Client: An arginine sits just past a pair of cysteines in my target, a thioredoxin domain-containing protein from Macrostomum lignano. My binder is a nanobody modelled against that helix and the nearby loops.

Target sequence: MIEELTNKNFRSVIGQPNRSVLVKYYHPKCAACRPAGQAFRDSAQAFSGRRDQLAFCAMDVSANACPAGIYVPGTPYIQLYIRGDTRRRTYLGELDSNEINRFIEAELGLTTSDSAAANLVANAGVNAVANAAAPST

Starting nanobody: QVQLQESGGGLVQAGGSLRLSCKASGISVSTYVSTWYRQAPGKERELVALIDPRGRTYTVDSVKGRFTISRDNVQNTVYLEMNNLKPEDTAVYYCNAQKPGSWIEYWGQGTQVTVSS

The predicted pose of the binder on its target:
Amino acid sequence: MIEELTNKNFRSVIGQPNRSVLVKYYHPKCAACRPAGQAFRDSAQAFSGRRDQLAFCAMDVSANACPAGIYVPGTPYIQLYIRGDTRRRTYLGELDSNEINRFIEAELGLTTSDSAAANLVANAGVNAVANAAAPST
Amino acid sequence: QVQLQESGGGLVQAGGSLRLSCKASGISVSTYVSTWYRQAPGKERELVALIDPRGRTYTVDSVKGRFTISRDNVQNTVYLEMNNLKPEDTAVYYCNAQKPGSWIEYWGQGTQVTVSS
Repeated sequence: MIEELTNKNFRSVIGQPNRSVLVKYYHPKCAACRPAGQAFRDSAQAFSGRRDQLAFCAMDVSANACPAGIYVPGTPYIQLYIRGDTRRRTYLGELDSNEINRFIEAELGLTTSDSAAANLVANAGVNAVANAAAPST
Repeated sequence: QVQLQESGGGLVQAGGSLRLSCKASGISVSTYVSTWYRQAPGKERELVALIDPRGRTYTVDSVKGRFTISRDNVQNTVYLEMNNLKPEDTAVYYCNAQKPGSWIEYWGQGTQVTVSS
């Protein structure tokens, strides 16, 4: 589920103390926002078991002025807001869900729902032969 | 100055093929999202296909399997290979380059494609 952000709900959604928020800033007429939107949806699905820790949100910059203190240099633009942290982490990678997933994992220490299941099985059962080929992709 | 120049349009019978070219100067297409749009008379301009800097492509459902976008980084040119053309593909085709995460984008002047039945 990807929640739409507006000027009216931005502060309340971003300010939640117990979960982080990944925001995609987009423009309806931006061609690059199409593959970005697909990559973002795929990443949201990959983390669907983590909704208590990470929310995926989108904000239409043609319909909403940028919130105070936030500069969007163009679209698509993806930023991670870490559980009330006043600093943000900008995603600078490609329009690809696997790269977005790795960014999330690096910044938050979260794994995708499929990878978490695979890691749990590997840790429980066996000489830790790398289960790095987890089916999350 | 940045310039995108389309070529390869023309008149073709239904079932035929055309290859459109978009030659860029002043930018390197390898770092842009390159997009073909088309606009039929009386209709809004619509996205047809795009290719991103990593070489990944997207093609809209109405032309999927018939149109292929590609890029030659050495010649700095983006292509649209159009097969099994139908009269509804008749439009002016425009090339666009957009730098991801930036407001920078460029447009070509368009090339006419006409598909007769």

Consultant: That is the target's Arg34, numbering each chain sequentially rather than by an antibody scheme. The binder's CDR2 spans it and the acidic Glu94, Asp96 and Glu99, while CDR3 meets the target loop from Pro73 to Thr75. Every structure, gain, loss and neutral effect here is computed, not measured.

Client: Does R54H+S102T favour or disfavour binding?

Consultant: It is predicted to disfavour binding. The binder's Arg54 lies against target Glu94 and forms a salt bridge with Glu99, whereas its Ser102 only grazes the target. The mutant has no reliable pose. Shorter, mostly neutral histidine would plausibly lose the bridge, but either mutation could be responsible.

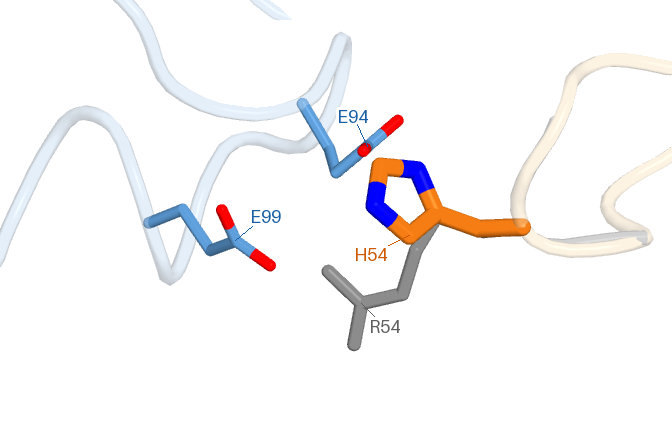
R54H overlaid on the earlier pose near target Glu94 and Glu99, with the old side chain gray, the new one orange and target residues blue. Only one of the repeated predictions is pictured each time, with dashes for its possible hydrogen bonds; the description keeps to bonds found in a majority of the models.

Client: Would G101F tighten or loosen the grip?

Consultant: Loosen it, the prediction says. The binder's Gly101 shares a backbone hydrogen bond with target Thr75, and the mutant cannot be placed with confidence. A bulky ring may not suit this arrangement of CDR3.

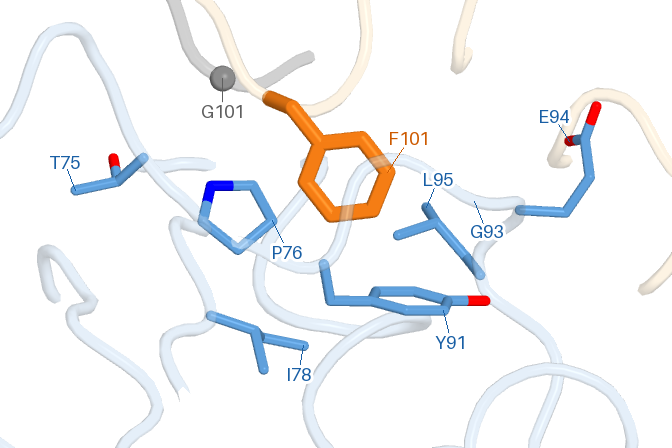
G101F amid target residues including Thr75, Pro76 and Tyr91.

Client: Predict the consequence of Q98I+W103T for target engagement.

Consultant: Probably weaker engagement. The binder's Gln98 hydrogen-bonds to the backbone of target Ala32 and Thr75, and its Trp103 covers target Pro73, Gly74 and Thr75. No dependable pose emerges. Isoleucine lacks the amide and threonine the broad ring, though their effects are not separated here.

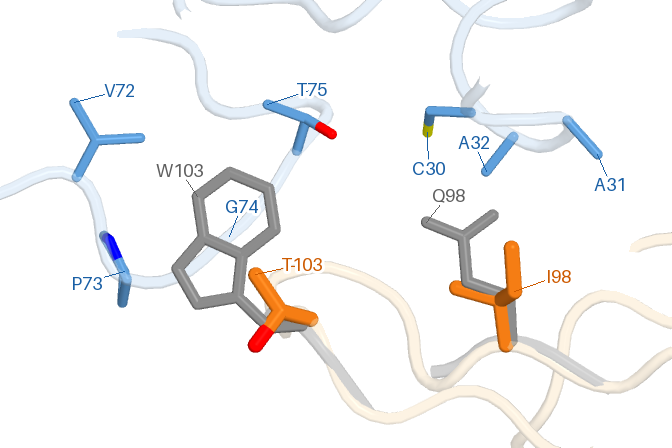
Q98I+W103T on the earlier pose, near target Ala32, Pro73 and Thr75.

Client: Is the interaction likely to be reinforced by W103Y?

Consultant: No, likely undermined. Even with an aromatic ring retained, the binder's placement becomes uncertain. I infer that the target's Pro73 to Thr75 stretch, with its small side chains, suits tryptophan's larger surface.

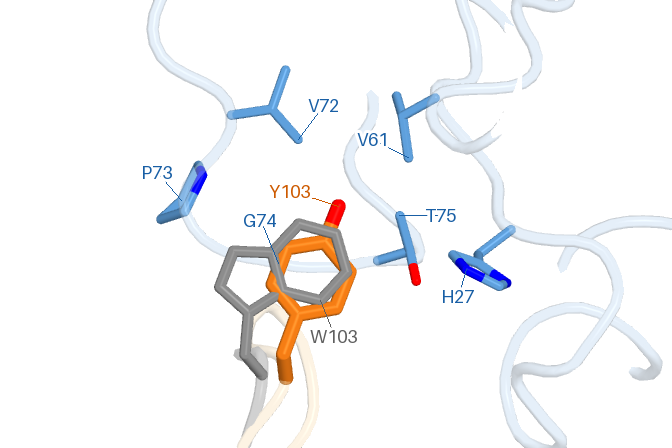
W103Y on the earlier pose, beside target Val72 through Thr75.

Client: Does R54H+R56M leave the target bound more firmly?

Consultant: No, less firmly, by prediction. The binder's Arg54 and Arg56 pair with target Glu99 and Asp96 respectively, and the mutant finds no convincing fit. Removing positive charge opposite an acidic patch is the likely cost.

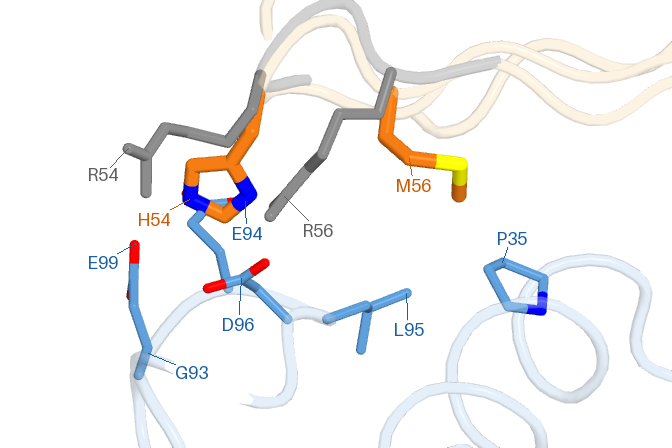
R54H+R56M on the earlier pose, facing target Glu94, Asp96 and Glu99.

Client: Would L50M hurt how this binder sticks?

Consultant: Yes, it's predicted to hurt. The binder's Leu50 nestles against target Ala31 and Pro35, and with methionine the pose is uncertain. Both are hydrophobic, so leucine's branched, less flexible shape may be what matters.

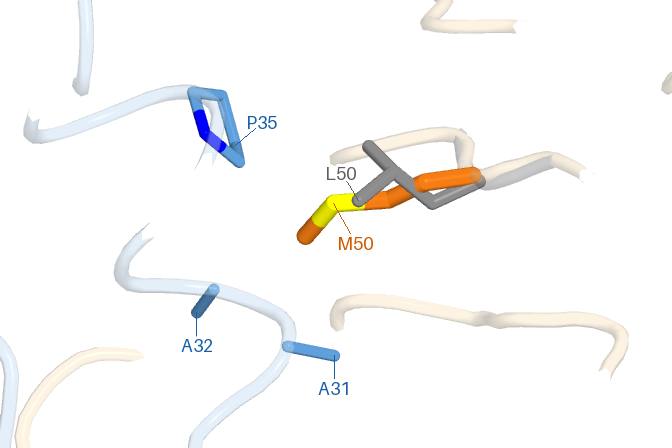
L50M on the earlier pose, by target Ala31, Ala32 and Pro35.

Client: Does S102I+W103A favour or disfavour binding?

Consultant: It should disfavour binding. The binder's Ser102 only brushes the target loop that its Trp103 rests on, and the mutant has no trustworthy pose. Losing the ring is the likelier cause, given W103Y, although isoleucine may contribute.

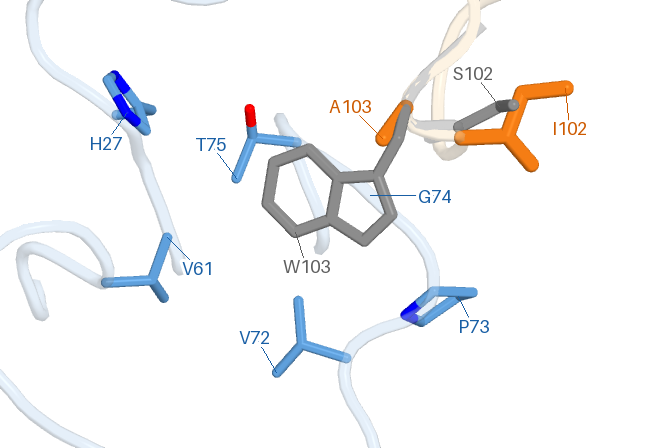
S102I+W103A on the earlier pose, along target Pro73, Gly74 and Thr75.

Client: Would D52T tighten or loosen the grip?

Consultant: Tighten it, in the model, so this mutant replaces the start as the best design so far. The binder's Asp52 hardly reaches target Leu95, whereas Thr52 hydrogen-bonds to target Glu94. A neutral hydroxyl probably also relieves repulsion between the acids.

The binder's Arg54 gains a salt bridge to target Glu94, and its Arg56 now touches Glu94 and pairs with Glu99. In exchange, the binder's Val33 and Gln98 lose their contacts with target Ala32.

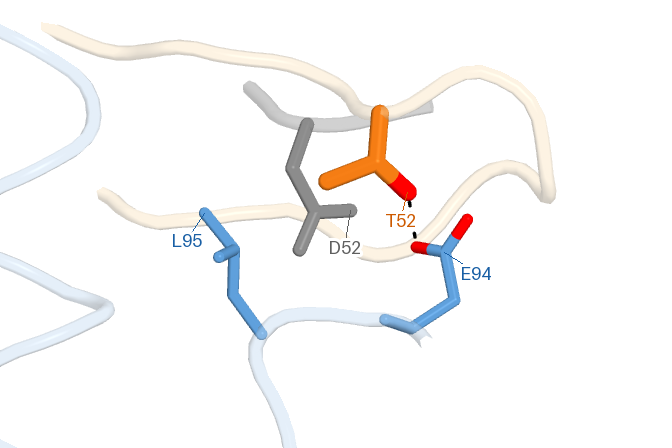
D52T next to target Glu94 and Leu95.

Client: With Thr52 carried forward, what does T31R do to engagement?

Consultant: Probably no change, and it is not kept. Neither threonine nor arginine at binder position 31 holds a lasting contact with the target. The bridge from binder Arg56 to target Glu99 disappears without evident cost.

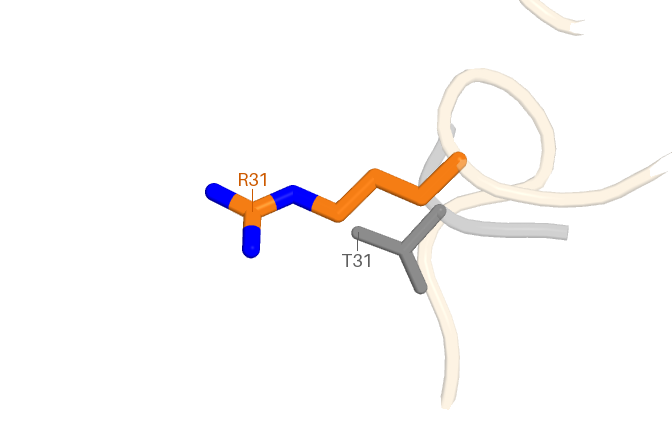
T31R, with no target residue near enough to draw.

Client: Is the interaction likely to be reinforced by Q98A?

Consultant: No, likely left as is, so the binder keeps Gln98. Alanine gives up the hydrogen bond to the backbone of target Thr75, and binder Arg56 again parts from target Glu99. Both links seem dispensable in this design.

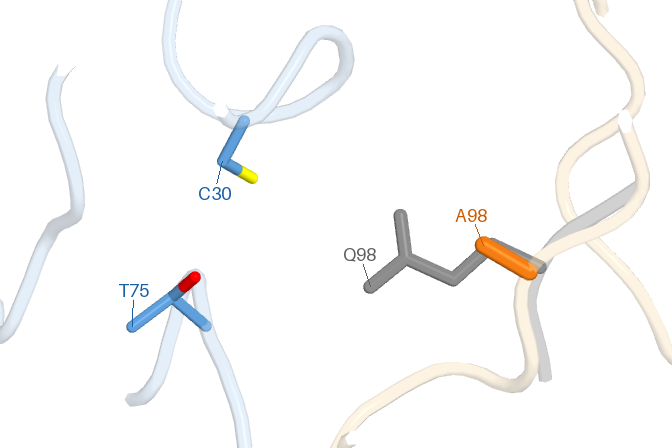
Q98A near target Cys30 and Thr75.

Client: Does Y58K hold the target more firmly than the best design so far does?

Consultant: No, far less firmly, according to the prediction. The binder's Tyr58 leans on target Arg34 and Pro35, and lysine leaves no credible pose. It removes the ring and probably puts a positive charge beside that arginine.

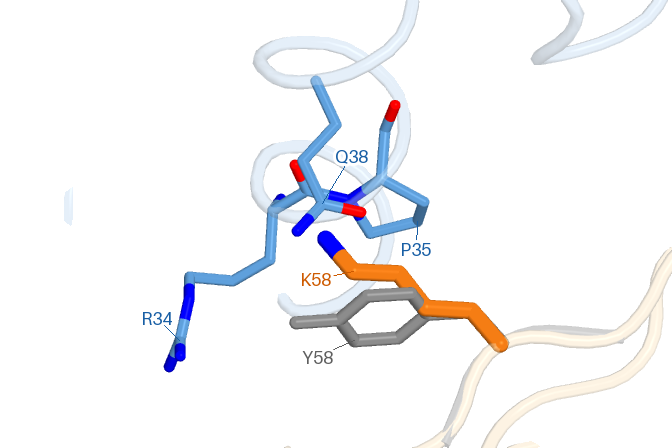
Y58K on the earlier pose, by target Arg34, Pro35 and Gln38.

Client: Would G101F hurt how the binder sticks with Thr52 present?

Consultant: No, it's expected to help, actually, and it joins D52T in the best design so far. Here the binder's Gly101 only skims target Pro73, Gly74 and Pro76, while Phe101 makes hydrophobic contact with target Leu92. The links from binder Arg56 to target Glu99 and binder Gln98 to target Thr75 are lost.

The same mutation is unfavourable in the starting design, which differs only at position 52. Perhaps Thr52 shifts the pose so that glycine no longer supplies a backbone bond and a ring has room.

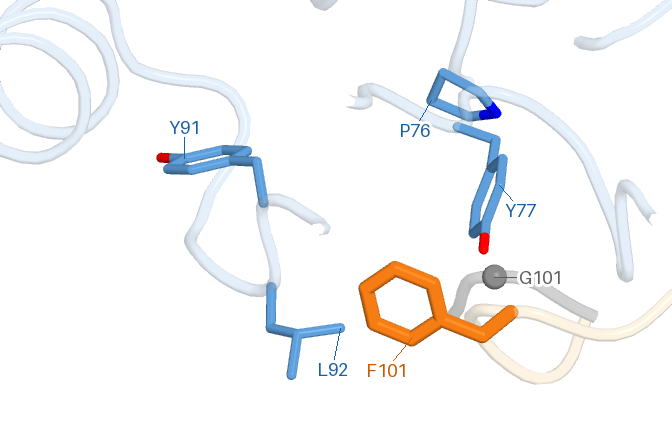
G101F among target Pro76, Tyr77, Tyr91 and Leu92.

Client: Does R56E favour or disfavour binding?

Consultant: It strongly disfavours predicted binding. The binder's Arg56 forms a salt bridge with target Asp96, and the glutamate mutant has no reliable placement. Reversing the charge presumably sets acid against acid.

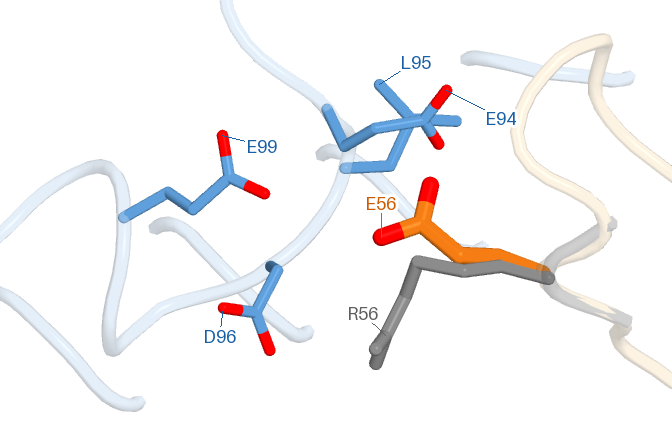
R56E on the earlier pose, opposite target Glu94, Leu95, Asp96 and Glu99.

Client: Would Y58W tighten or loosen the grip?

Consultant: Loosen it, as modelled. Tryptophan lies against target Arg34 and Pro35 just as tyrosine does, and binder Phe101 even gains contact with target Tyr77. The contacts do not explain the decline.

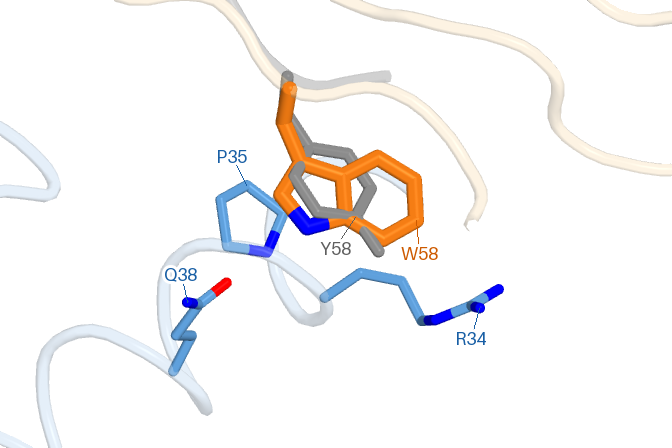
Y58W beside target Arg34, Pro35 and Gln38.

Client: Predict the consequence of R56K+Y58F for engagement.

Consultant: Probably stronger engagement, and both mutations are kept. The binder's Lys56 preserves the salt bridge to target Asp96 and now lies along Glu94 and Leu95. Its Phe58 still meets target Arg34 and Pro35, suggesting that the hydroxyl is unnecessary.

Binder Thr52 adds packing against target Glu94, and binder Phe101 against target Tyr77, while a backbone hydrogen bond between binder Arg54 and target Glu94 goes. Neither mutation can take the credit alone.

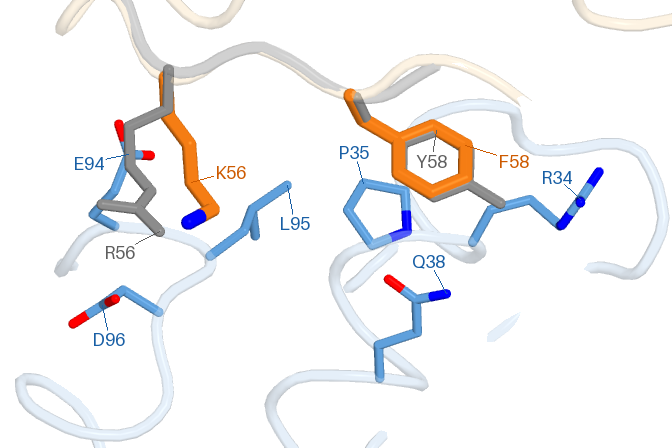
R56K+Y58F with target Arg34, Pro35, Glu94, Leu95 and Asp96.

Client: Which design comes out best overall?

Consultant: The one carrying D52T+R56K+Y58F+G101F. It is predicted to be far better than the start, with a confidently modelled interface.

Final nanobody: QVQLQESGGGLVQAGGSLRLSCKASGISVSTYVSTWYRQAPGKERELVALITPRGKTFTVDSVKGRFTISRDNVQNTVYLEMNNLKPEDTAVYYCNAQKPFSWIEYWGQGTQVTVSS

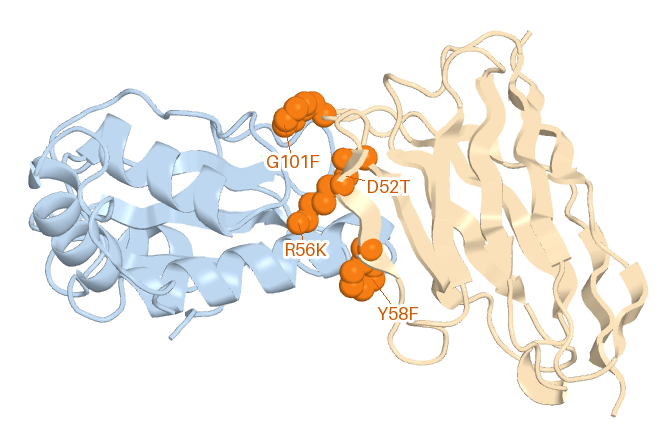
The whole final complex, with the target pale blue, the binder pale orange and side chains that differ from the start as orange spheres.

Client: What does this target want from a binder?

Consultant: Opposite the target's Glu94, Asp96 and Glu99, the predictions favour a small, neutral hydrogen-bonding residue at binder position 52 and positive charges at 54 and 56. Against the target helix bearing Ala31, Arg34 and Pro35, they favour leucine at binder position 50 and phenylalanine or tyrosine at 58, supported by the binder's unchanged Thr35 and Leu47. In CDR3, they favour Trp103 over the target's Pro73 loop and, once Thr52 is present, Phe101 against target Tyr77 and Leu92.

On the binder, they argue against acids at 52 or 56, methionine at 50, lysine or tryptophan at 58, and smaller side chains at 103.